The target is a tail assembly chaperone, a kind of protein that helps bacteriophages build their tails. Its site is largely helical, with adjoining loops, and the binder is a 71-residue minibinder that meets it with two helices. All structures and binding effects here come from computation rather than measurement.

Target sequence: MATTRTSKAAAQAEDAAEEAVDEVWLKLQTENHIPPIVIKAPGHDVLTLVEPTKDQIDAWRNAKDVEAGERALFGDQFDLVHEIFDNKPVHIWENFNVMYLKHMFGTTGDDDLKG

Starting binder: SEEILEALKELEAEIMAIFNEIEDYLEEQIAEAKESGDKELAKELKEILLDVLIARFKILSKINRAKKAAQ

Folding the sequences together gives this model.
Amino acid sequence: MATTRTSKAAAQAEDAAEEAVDEVWLKLQTENHIPPIVIKAPGHDVLTLVEPTKDQIDAWRNAKDVEAGERALFGDQFDLVHEIFDNKPVHIWENFNVMYLKHMFGTTGDDDLKG
Amino acid sequence: SEEILEALKELEAEIMAIFNEIEDYLEEQIAEAKESGDKELAKELKEILLDVLIARFKILSKINRAKKAAQ
Repeated sequence: MATTRTSKAAAQAEDAAEEAVDEVWLKLQTENHIPPIVIKAPGHDVLTLVEPTKDQIDAWRNAKDVEAGERALFGDQFDLVHEIFDNKPVHIWENFNVMYLKHMFGTTGDDDLKG
Repeated sequence: SEEILEALKELEAEIMAIFNEIEDYLEEQIAEAKESGDKELAKELKEILLDVLIARFKILSKINRAKKAAQ
């Protein structure tokens, strides 16, 4: 350990580091924020699909089959997704999935520190 | 149709495994590009990854529809 002046500088550096860490977390939360997809299909409850967590994405990719993957990805909205889309022409389902993937996994143009 | 269903389940698993390998490779390449500071390459690789995810979805949706028809 250095002099008393160096010890005070070390304490100030620690405070600055803690503040910088808080700023990094805030930056990660707010930069490239992906808003929920909200779909109001006639005759159905409002479908709200929030950005999936890393765990949901991993479970989706590692699922045993398509249905299990979709349950992991859509969570509590899975039943509503299929209630809305299963009785529609197949191109609507395909359009929804392309839109979903582009919205959730498309590039945002900024540095992706989380990922 | 039972034989067809079993074949489709095996195809589904094989397709998912192939896409997982491609996606894992792309994620490794994206991480390397970010570490090297090559933001243009990282962006191009992310766009390719998105195209791969779209292709994966389209193929698996067709297989899933075929599975339902075979039941």

At the start, the binder's first helix surrounds target Arg61 with Asn20, Glu23 and Asp24 and reaches the target stretch from Ala63 to Val66. Its second helix lays Leu50, Leu53, Ile54 and Phe57 on a mostly nonpolar surface that includes target Trp60, Val98, Leu101 and Phe105. Each candidate is made from the baseline, the best design so far, and compared with it.

## Candidate 1: Leu50 and Leu60

Leu50 to Ile and Leu60 to Phe on the binder: predicted binding is far down on the baseline. Leu50 rests on target Leu101, Lys102 and Phe105, and Leu60 on target Val66. Both replacements stay hydrophobic, so the trouble may be shape, with isoleucine branching nearer the backbone and phenylalanine adding bulk. The candidate cannot be placed reliably enough to check.

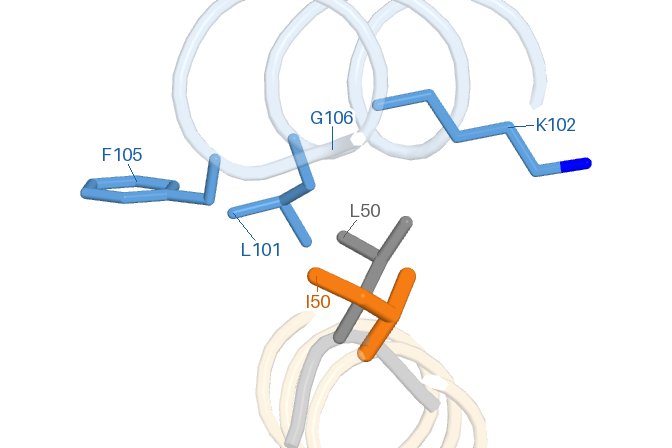
Binder Leu50 to Ile, with the old side chain gray, the new one orange, and target Leu101, Lys102, Phe105 and Gly106 blue. Each close-up shows one of several predicted models, with close polar atoms joined by dashes; some don't hold up in repeat predictions, and the text doesn't count them.

## Candidate 2: Lys46 and Leu53

Lys46 to Asn with Leu53 to Val appears to impair modelled binding. In the baseline, Lys46 touches target Thr107 and Leu53 lies against target Trp60 and Phe105. Shorter side chains may reach these partners less well, though the new pose is too uncertain to say.

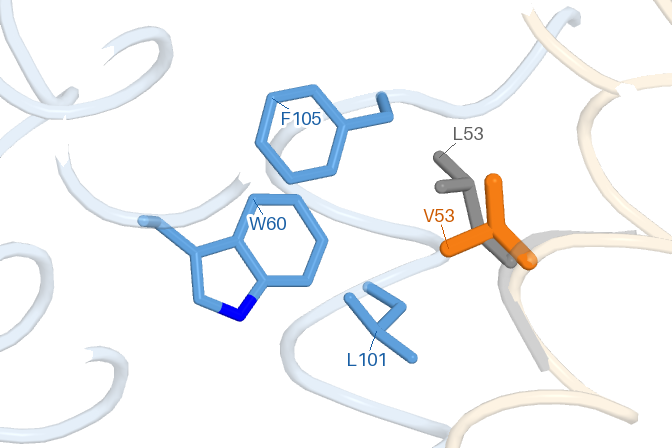
Binder Leu53 to Val beside target Trp60, Leu101 and Phe105.

## Candidate 3: Glu12 and Asn64

Think of Glu12 to Trp with Asn64 to Asp as a large upgrade to predicted binding. Glu12 sits against target Asp65 and Val66, hydrogen bonding to the latter's backbone. Trp12 covers target Lys64 as well and bonds instead to the backbone of Ala63 and Lys64. A broad ring plausibly suits this loop better than a carboxylate beside an aspartate.

Binder Asp64 keeps the asparagine's contact with target Val66, while binder Met16 shifts toward target Arg61 and Asn62. Neither replacement can be credited alone, and both enter the new baseline.

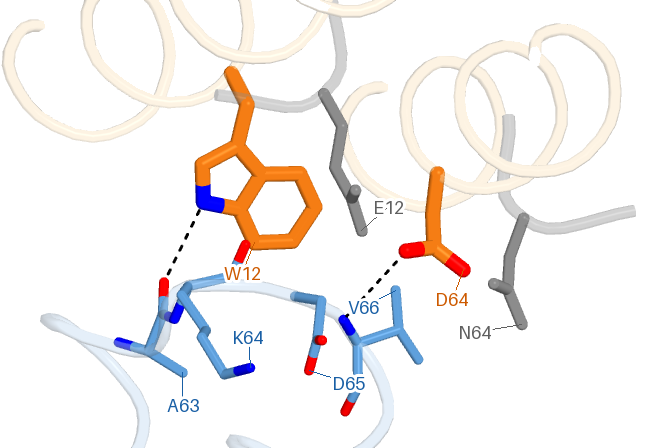
Binder Glu12 to Trp and Asn64 to Asp, with target Ala63, Lys64, Asp65 and Val66.

## Candidate 4: Glu23 and Asp64

Between the baseline and a candidate carrying Glu23 to Ala and Asp64 to Leu, the better predicted binder is the baseline, by far. Alanine cannot make Glu23's salt bridge to target Arg61, which is one likely cost. Leucine might seem a natural partner for target Val66, which Asp64 touches, but there is no trustworthy pose to show how it sits.

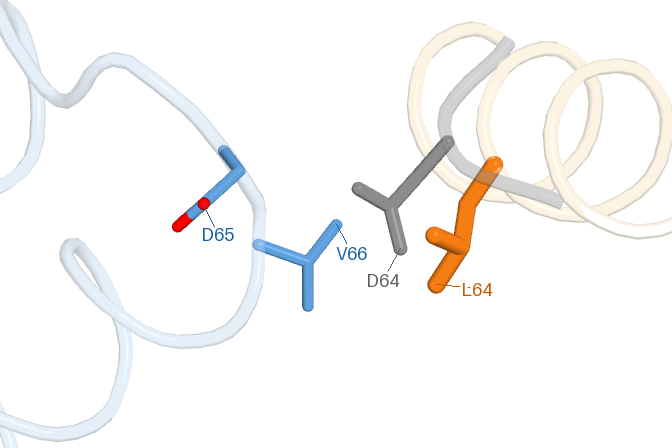
Binder Asp64 to Leu, laid onto the baseline pose near target Asp65 and Val66.

## Candidate 5: Asn20 and Phe57

With Asn20 to Lys and Phe57 to Val, computed affinity probably sinks below the baseline. Asn20's compact amide hydrogen bonds to both the backbone and side chain of target Arg61. Lys20 holds that arginine only through its own backbone and adds a bond to target Asn62. Binder position 57 trades target Asn97 for Leu101. Binder Arg56 also loses its bond to target Arg61, so a looser network there may be responsible.

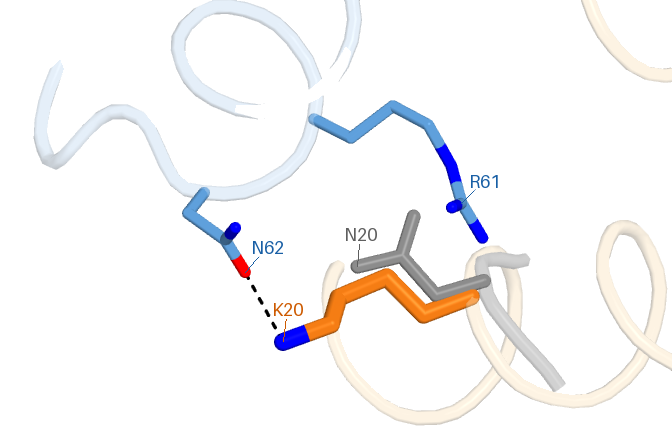
Binder Asn20 to Lys beside target Arg61 and Asn62.

## Candidate 6: Leu60 and Lys67

Leu60 to Glu and Lys67 to Gln on the binder: modelled binding falls sharply. Leu60 only grazes target Val66, and Glu60 grazes that residue and target Trp60, bringing a charge near nonpolar groups with no evident partner. Gln67 gives up Lys67's hydrogen bond to the backbone of target Lys64. Either could contribute.

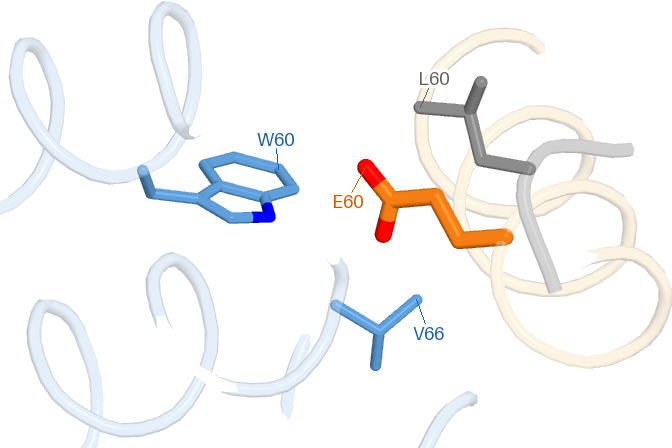
Binder Leu60 to Glu near target Trp60 and Val66.

## Candidate 7: Lys39 and Asp64

Lys39 to Leu with Asp64 to Asn appears to impair predicted binding severely. Lys39 leans on target Leu113, which the shorter leucine hardly reaches, although binder Ala42 picks up that contact. Asn64 still meets target Val66, but binder Lys67 loses its bond to target Lys64. These modest shifts do not fully explain the drop, and the charge on binder Asp64 may matter.

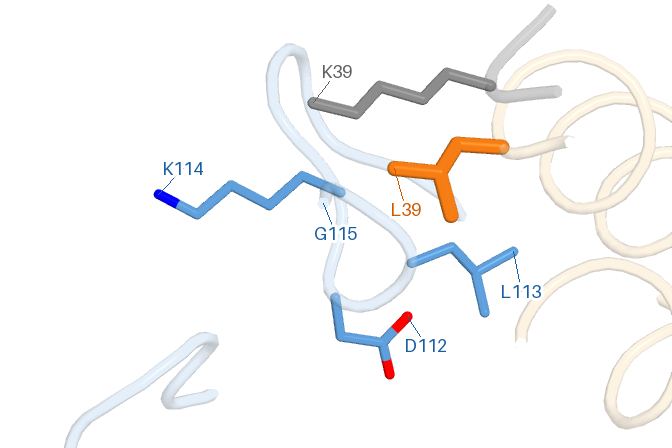
Binder Lys39 to Leu, with target Asp112, Leu113, Lys114 and Gly115.

## Candidate 8: Lys46 and Arg56

Think of Lys46 to Ser with Arg56 to Asp as a major downgrade to computed binding. In this baseline, Lys46 forms a salt bridge with target Asp110 and lies along Thr107 and Leu113. Binder Arg56 rests against target Arg61 and bonds to its backbone despite their like charges. Neither short replacement seems able to span those distances, though no dependable pose emerges.

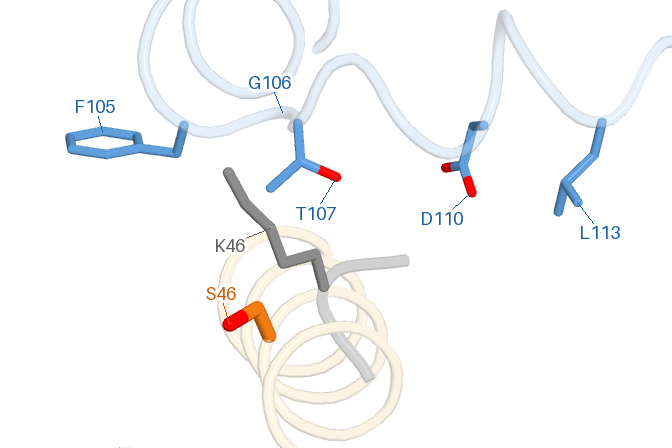
Binder Lys46 to Ser among target Phe105, Gly106, Thr107, Asp110 and Leu113.

## Candidate 9: Leu50 and Leu60

Set Leu50 to Arg and Leu60 to Met against the baseline, and the baseline is expected to bind much better. Arg50 keeps Leu50's contact with target Lys102 but leaves Leu101 for Gly106. Binder Met60, like the leucine, only brushes target Val66. A charge in place of hydrophobic packing at position 50 is the more visible suspect, but it is not tested alone.

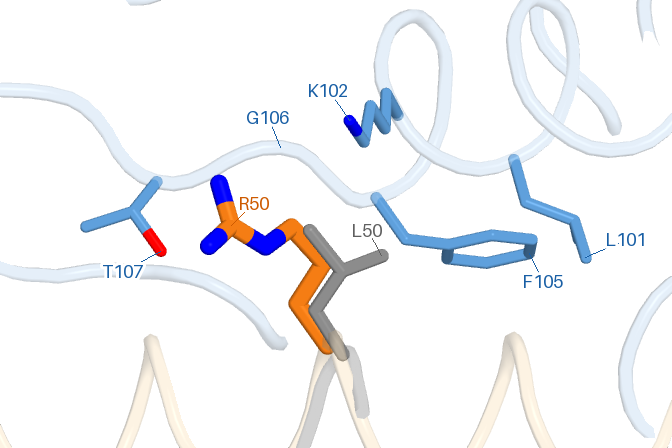
Binder Leu50 to Arg, with target Leu101, Lys102, Phe105, Gly106 and Thr107.

## Candidate 10: Leu53 and Asp64

With Leu53 to Val and Asp64 to Ser, predicted affinity probably drops far below the baseline. Val53 keeps target Trp60 but exchanges Phe105 for Leu101, and binder Ser64 still touches target Val66. Both candidates with Val53 fare worse, suggesting that leucine's reach suits the two aromatic rings, although each carries a second replacement.

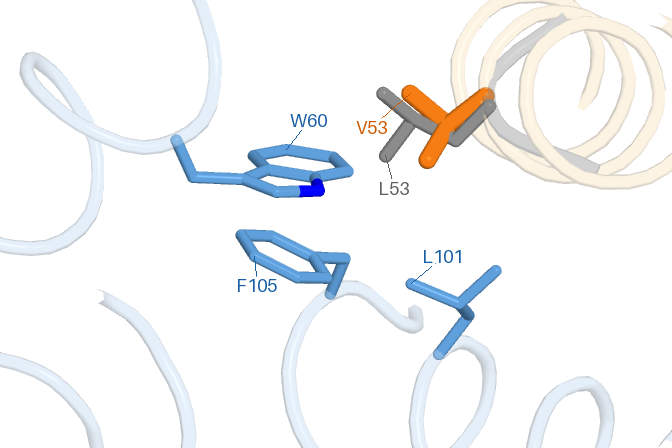
Binder Leu53 to Val against target Trp60, Leu101 and Phe105.

## Candidate 11: Lys43 and Leu50

Lys43 to Arg and Leu50 to Phe on the binder: computed binding is steeply down. Position 43 swaps a glancing touch on target Leu113 for one on Thr107. Binder Phe50 meets target Leu101 and Lys102 just as leucine does, while binder Lys39 lets go of target Leu113. The contacts explain little here, though the rigid ring may fit less comfortably.

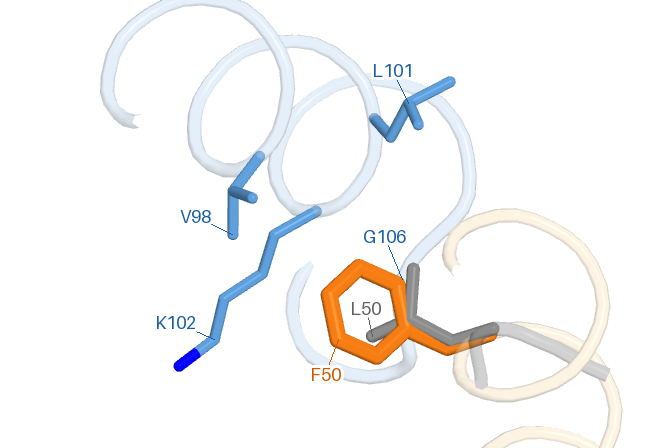
Binder Leu50 to Phe beside target Val98, Leu101, Lys102 and Gly106.

## Candidate 12: Glu23 and Asp64

Glu23 to Asp with Asp64 to Ser appears to weaken modelled binding greatly. Aspartate keeps the charge but is a methylene shorter, perhaps too short for Glu23's salt bridge to target Arg61. Serine removes the binder's carboxylate beside target Val66. The pose is unresolved, and the two effects cannot be separated.

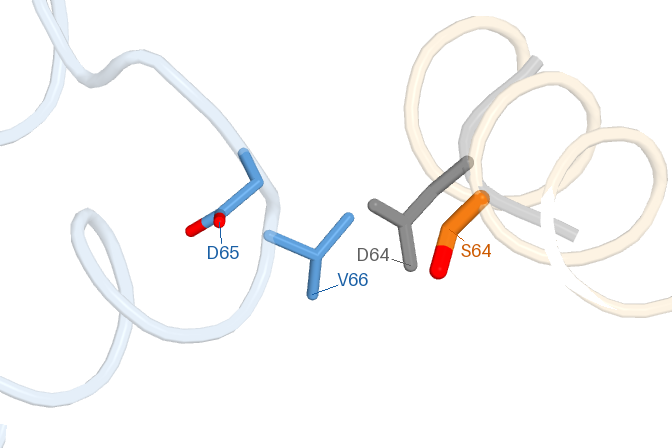
Binder Asp64 to Ser, laid onto the baseline pose near target Asp65 and Val66.

## Candidate 13: Asp24 and Ile54

Think of Asp24 to Glu with Ile54 to Val as a downgrade to predicted binding. Glu24 loses Asp24's salt bridge to target Arg61, which pairs with binder Glu27 instead, and both binder Asn20 and Arg56 lose hydrogen bonding to that arginine. Val54 retains the isoleucine's contact with target Val98. The geometry around the arginine seems to matter as well as the charge.

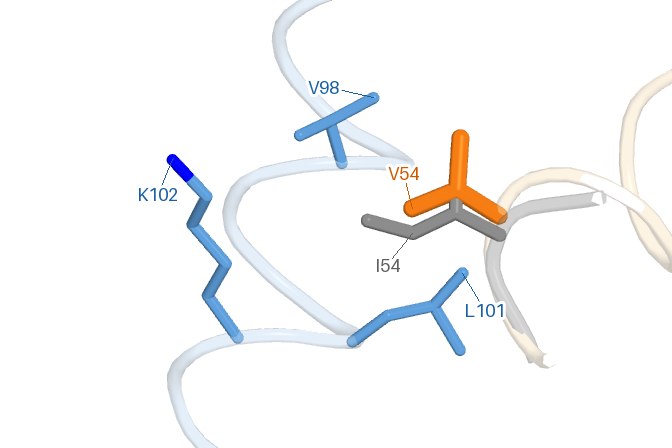
Binder Ile54 to Val, with target Val98, Leu101 and Lys102.

## Candidate 14: Lys46 and Arg56

Of the baseline and the candidate with Lys46 to Glu and Arg56 to Ala, the far stronger predicted binder is the baseline. Glutamate puts a like charge where Lys46 pairs with target Asp110, and alanine cannot supply Arg56's hydrogen bond to the backbone of target Arg61. This reading rests on the old contacts, since the new arrangement is uncertain.

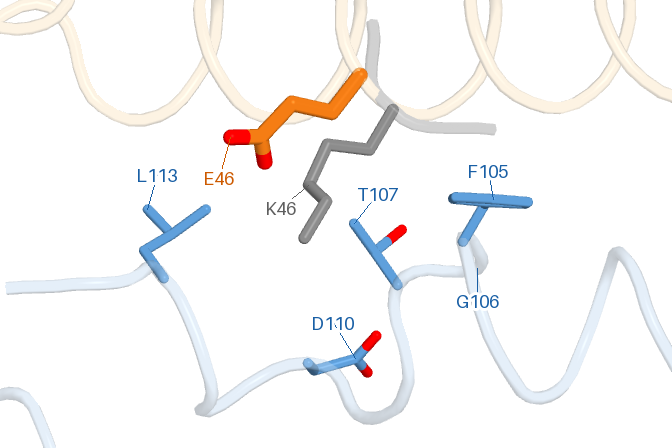
Binder Lys46 to Glu among target Phe105, Gly106, Thr107, Asp110 and Leu113.

## Candidate 15: Arg56 and Phe57

With Arg56 to Leu and Phe57 to Leu, modelled affinity probably sinks far beneath the baseline. Leucine offers packing but lacks the polar tip that Arg56 presents to target Arg61. What becomes of Phe57's contact with target Asn97 is unknown, as the candidate has no reliable placement. Every candidate lacking Arg56 does badly, though always with another change.

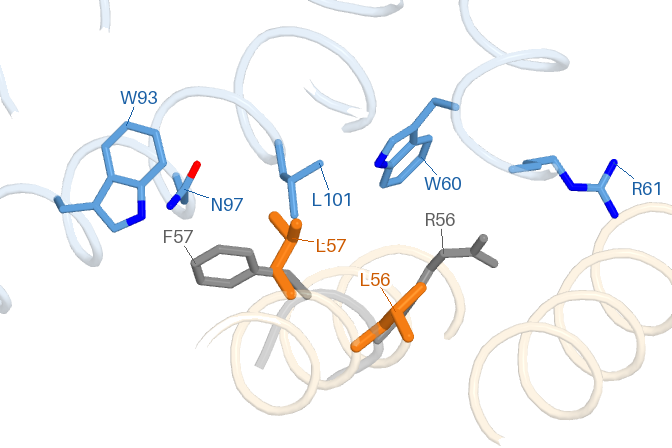
Binder Arg56 to Leu and Phe57 to Leu, with target Trp60, Arg61, Trp93, Asn97 and Leu101.

## Candidate 16: Lys34 and Lys67

Lys34 to Leu and Lys67 to Asp on the binder: predicted binding is about flat, and the baseline stays. Lys34's light touch on target Leu113 and Lys67's bond to the backbone of target Lys64 both disappear. That bond therefore looks dispensable, which points toward binder Glu60 as the greater problem in candidate 6.

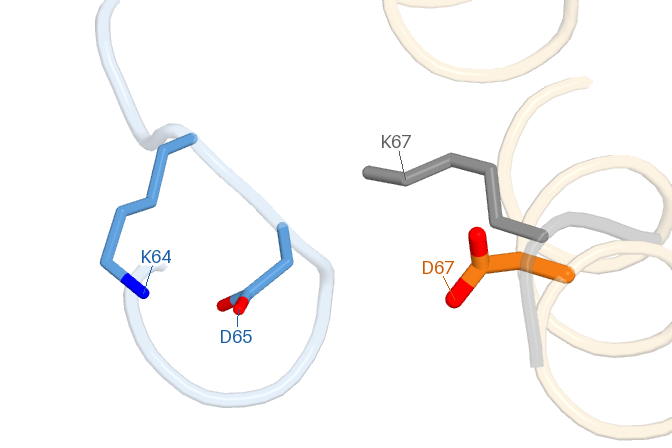
Binder Lys67 to Asp near target Lys64 and Asp65.

## Candidate 17: Phe57 and Ser61

Phe57 to Val with Ser61 to Asn appears to improve computed binding, and both are carried forward. Where Phe57 lies on the polar target Asn97, Val57 meets target Leu101, plausibly a better hydrophobic match. Binder Asn61, like the serine, only skims target Val66. The same valine features in the weaker candidate 5, so Lys20 may hurt there, Asn61 may help here, or both.

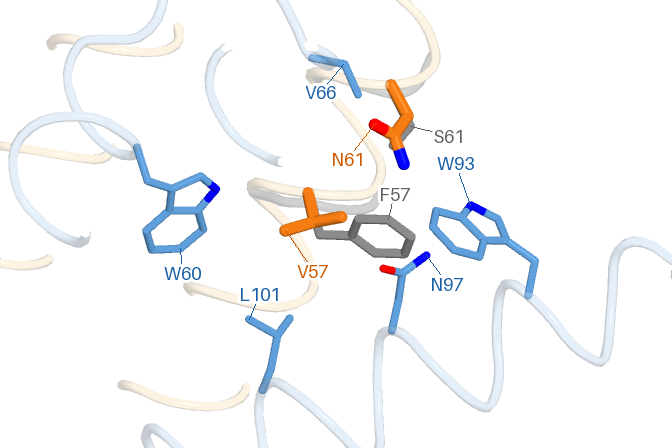
Binder Phe57 to Val and Ser61 to Asn, with target Trp60, Val66, Trp93, Asn97 and Leu101.

## Candidate 18: Ile22 and Glu47

Think of Ile22 to Thr with Glu47 to Asp as roughly neutral for predicted binding. Neither binder position makes lasting contact with the target before or after, which fits the outcome. The replacements are not kept.

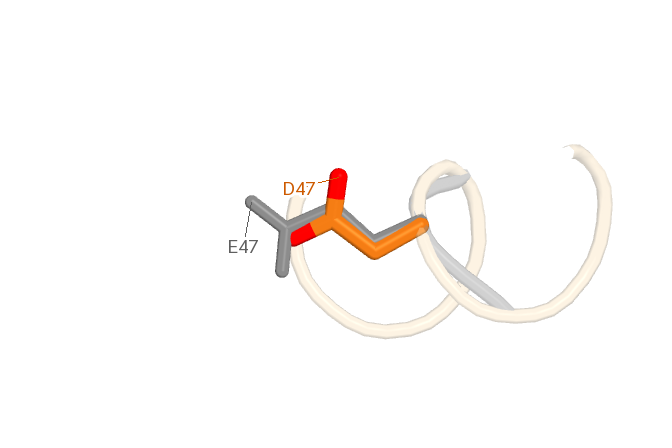
Binder Glu47 to Asp, with no target residue close enough to draw.

## What the target wants

The best design overall is candidate 17, which carries Glu12 to Trp, Phe57 to Val, Ser61 to Asn and Asn64 to Asp. It is predicted to bind far better than the start, and its interface is modelled with confidence.

Final binder: SEEILEALKELWAEIMAIFNEIEDYLEEQIAEAKESGDKELAKELKEILLDVLIARVKILNKIDRAKKAAQ

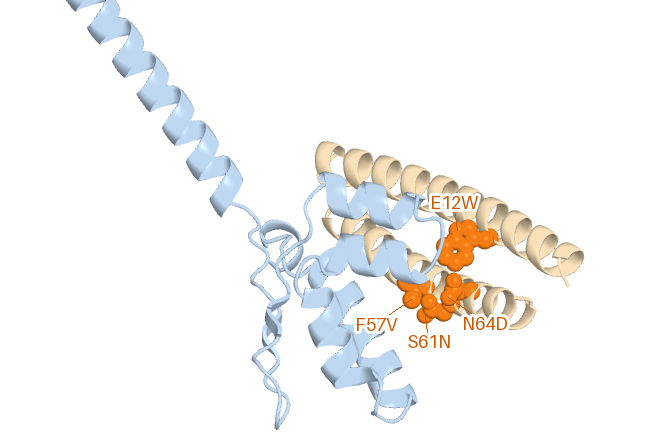
The whole final complex, with the target pale blue, the binder pale orange and the side chains that differ from the start as orange spheres.

The predictions favor a closely fitted polar network around target Arg61: the binder's amide at 20, glutamate at 23, aspartate at 24 and arginine at 56. Along the target's Ala63 to Val66 stretch, they favor binder Trp12 together with Asp64. On the hydrophobic face they prefer aliphatic side chains, with Leu50 on target Leu101 and Lys102, Leu53 on target Trp60 and Phe105, Ile54 on target Val98 and Leu101, and Val57, accompanied by Asn61, on target Leu101. A long, positive side chain at binder 46 complements target Asp110.

They disfavor disturbing the partners of target Arg61, even with charge preserved, as well as reshaping binder Leu50, shortening Leu53, replacing Leu60, or removing the charge at 46 or 64. Binder positions 22, 34, 47 and 67 look more tolerant. Because every candidate changes two residues, each preference at a single position remains an inference.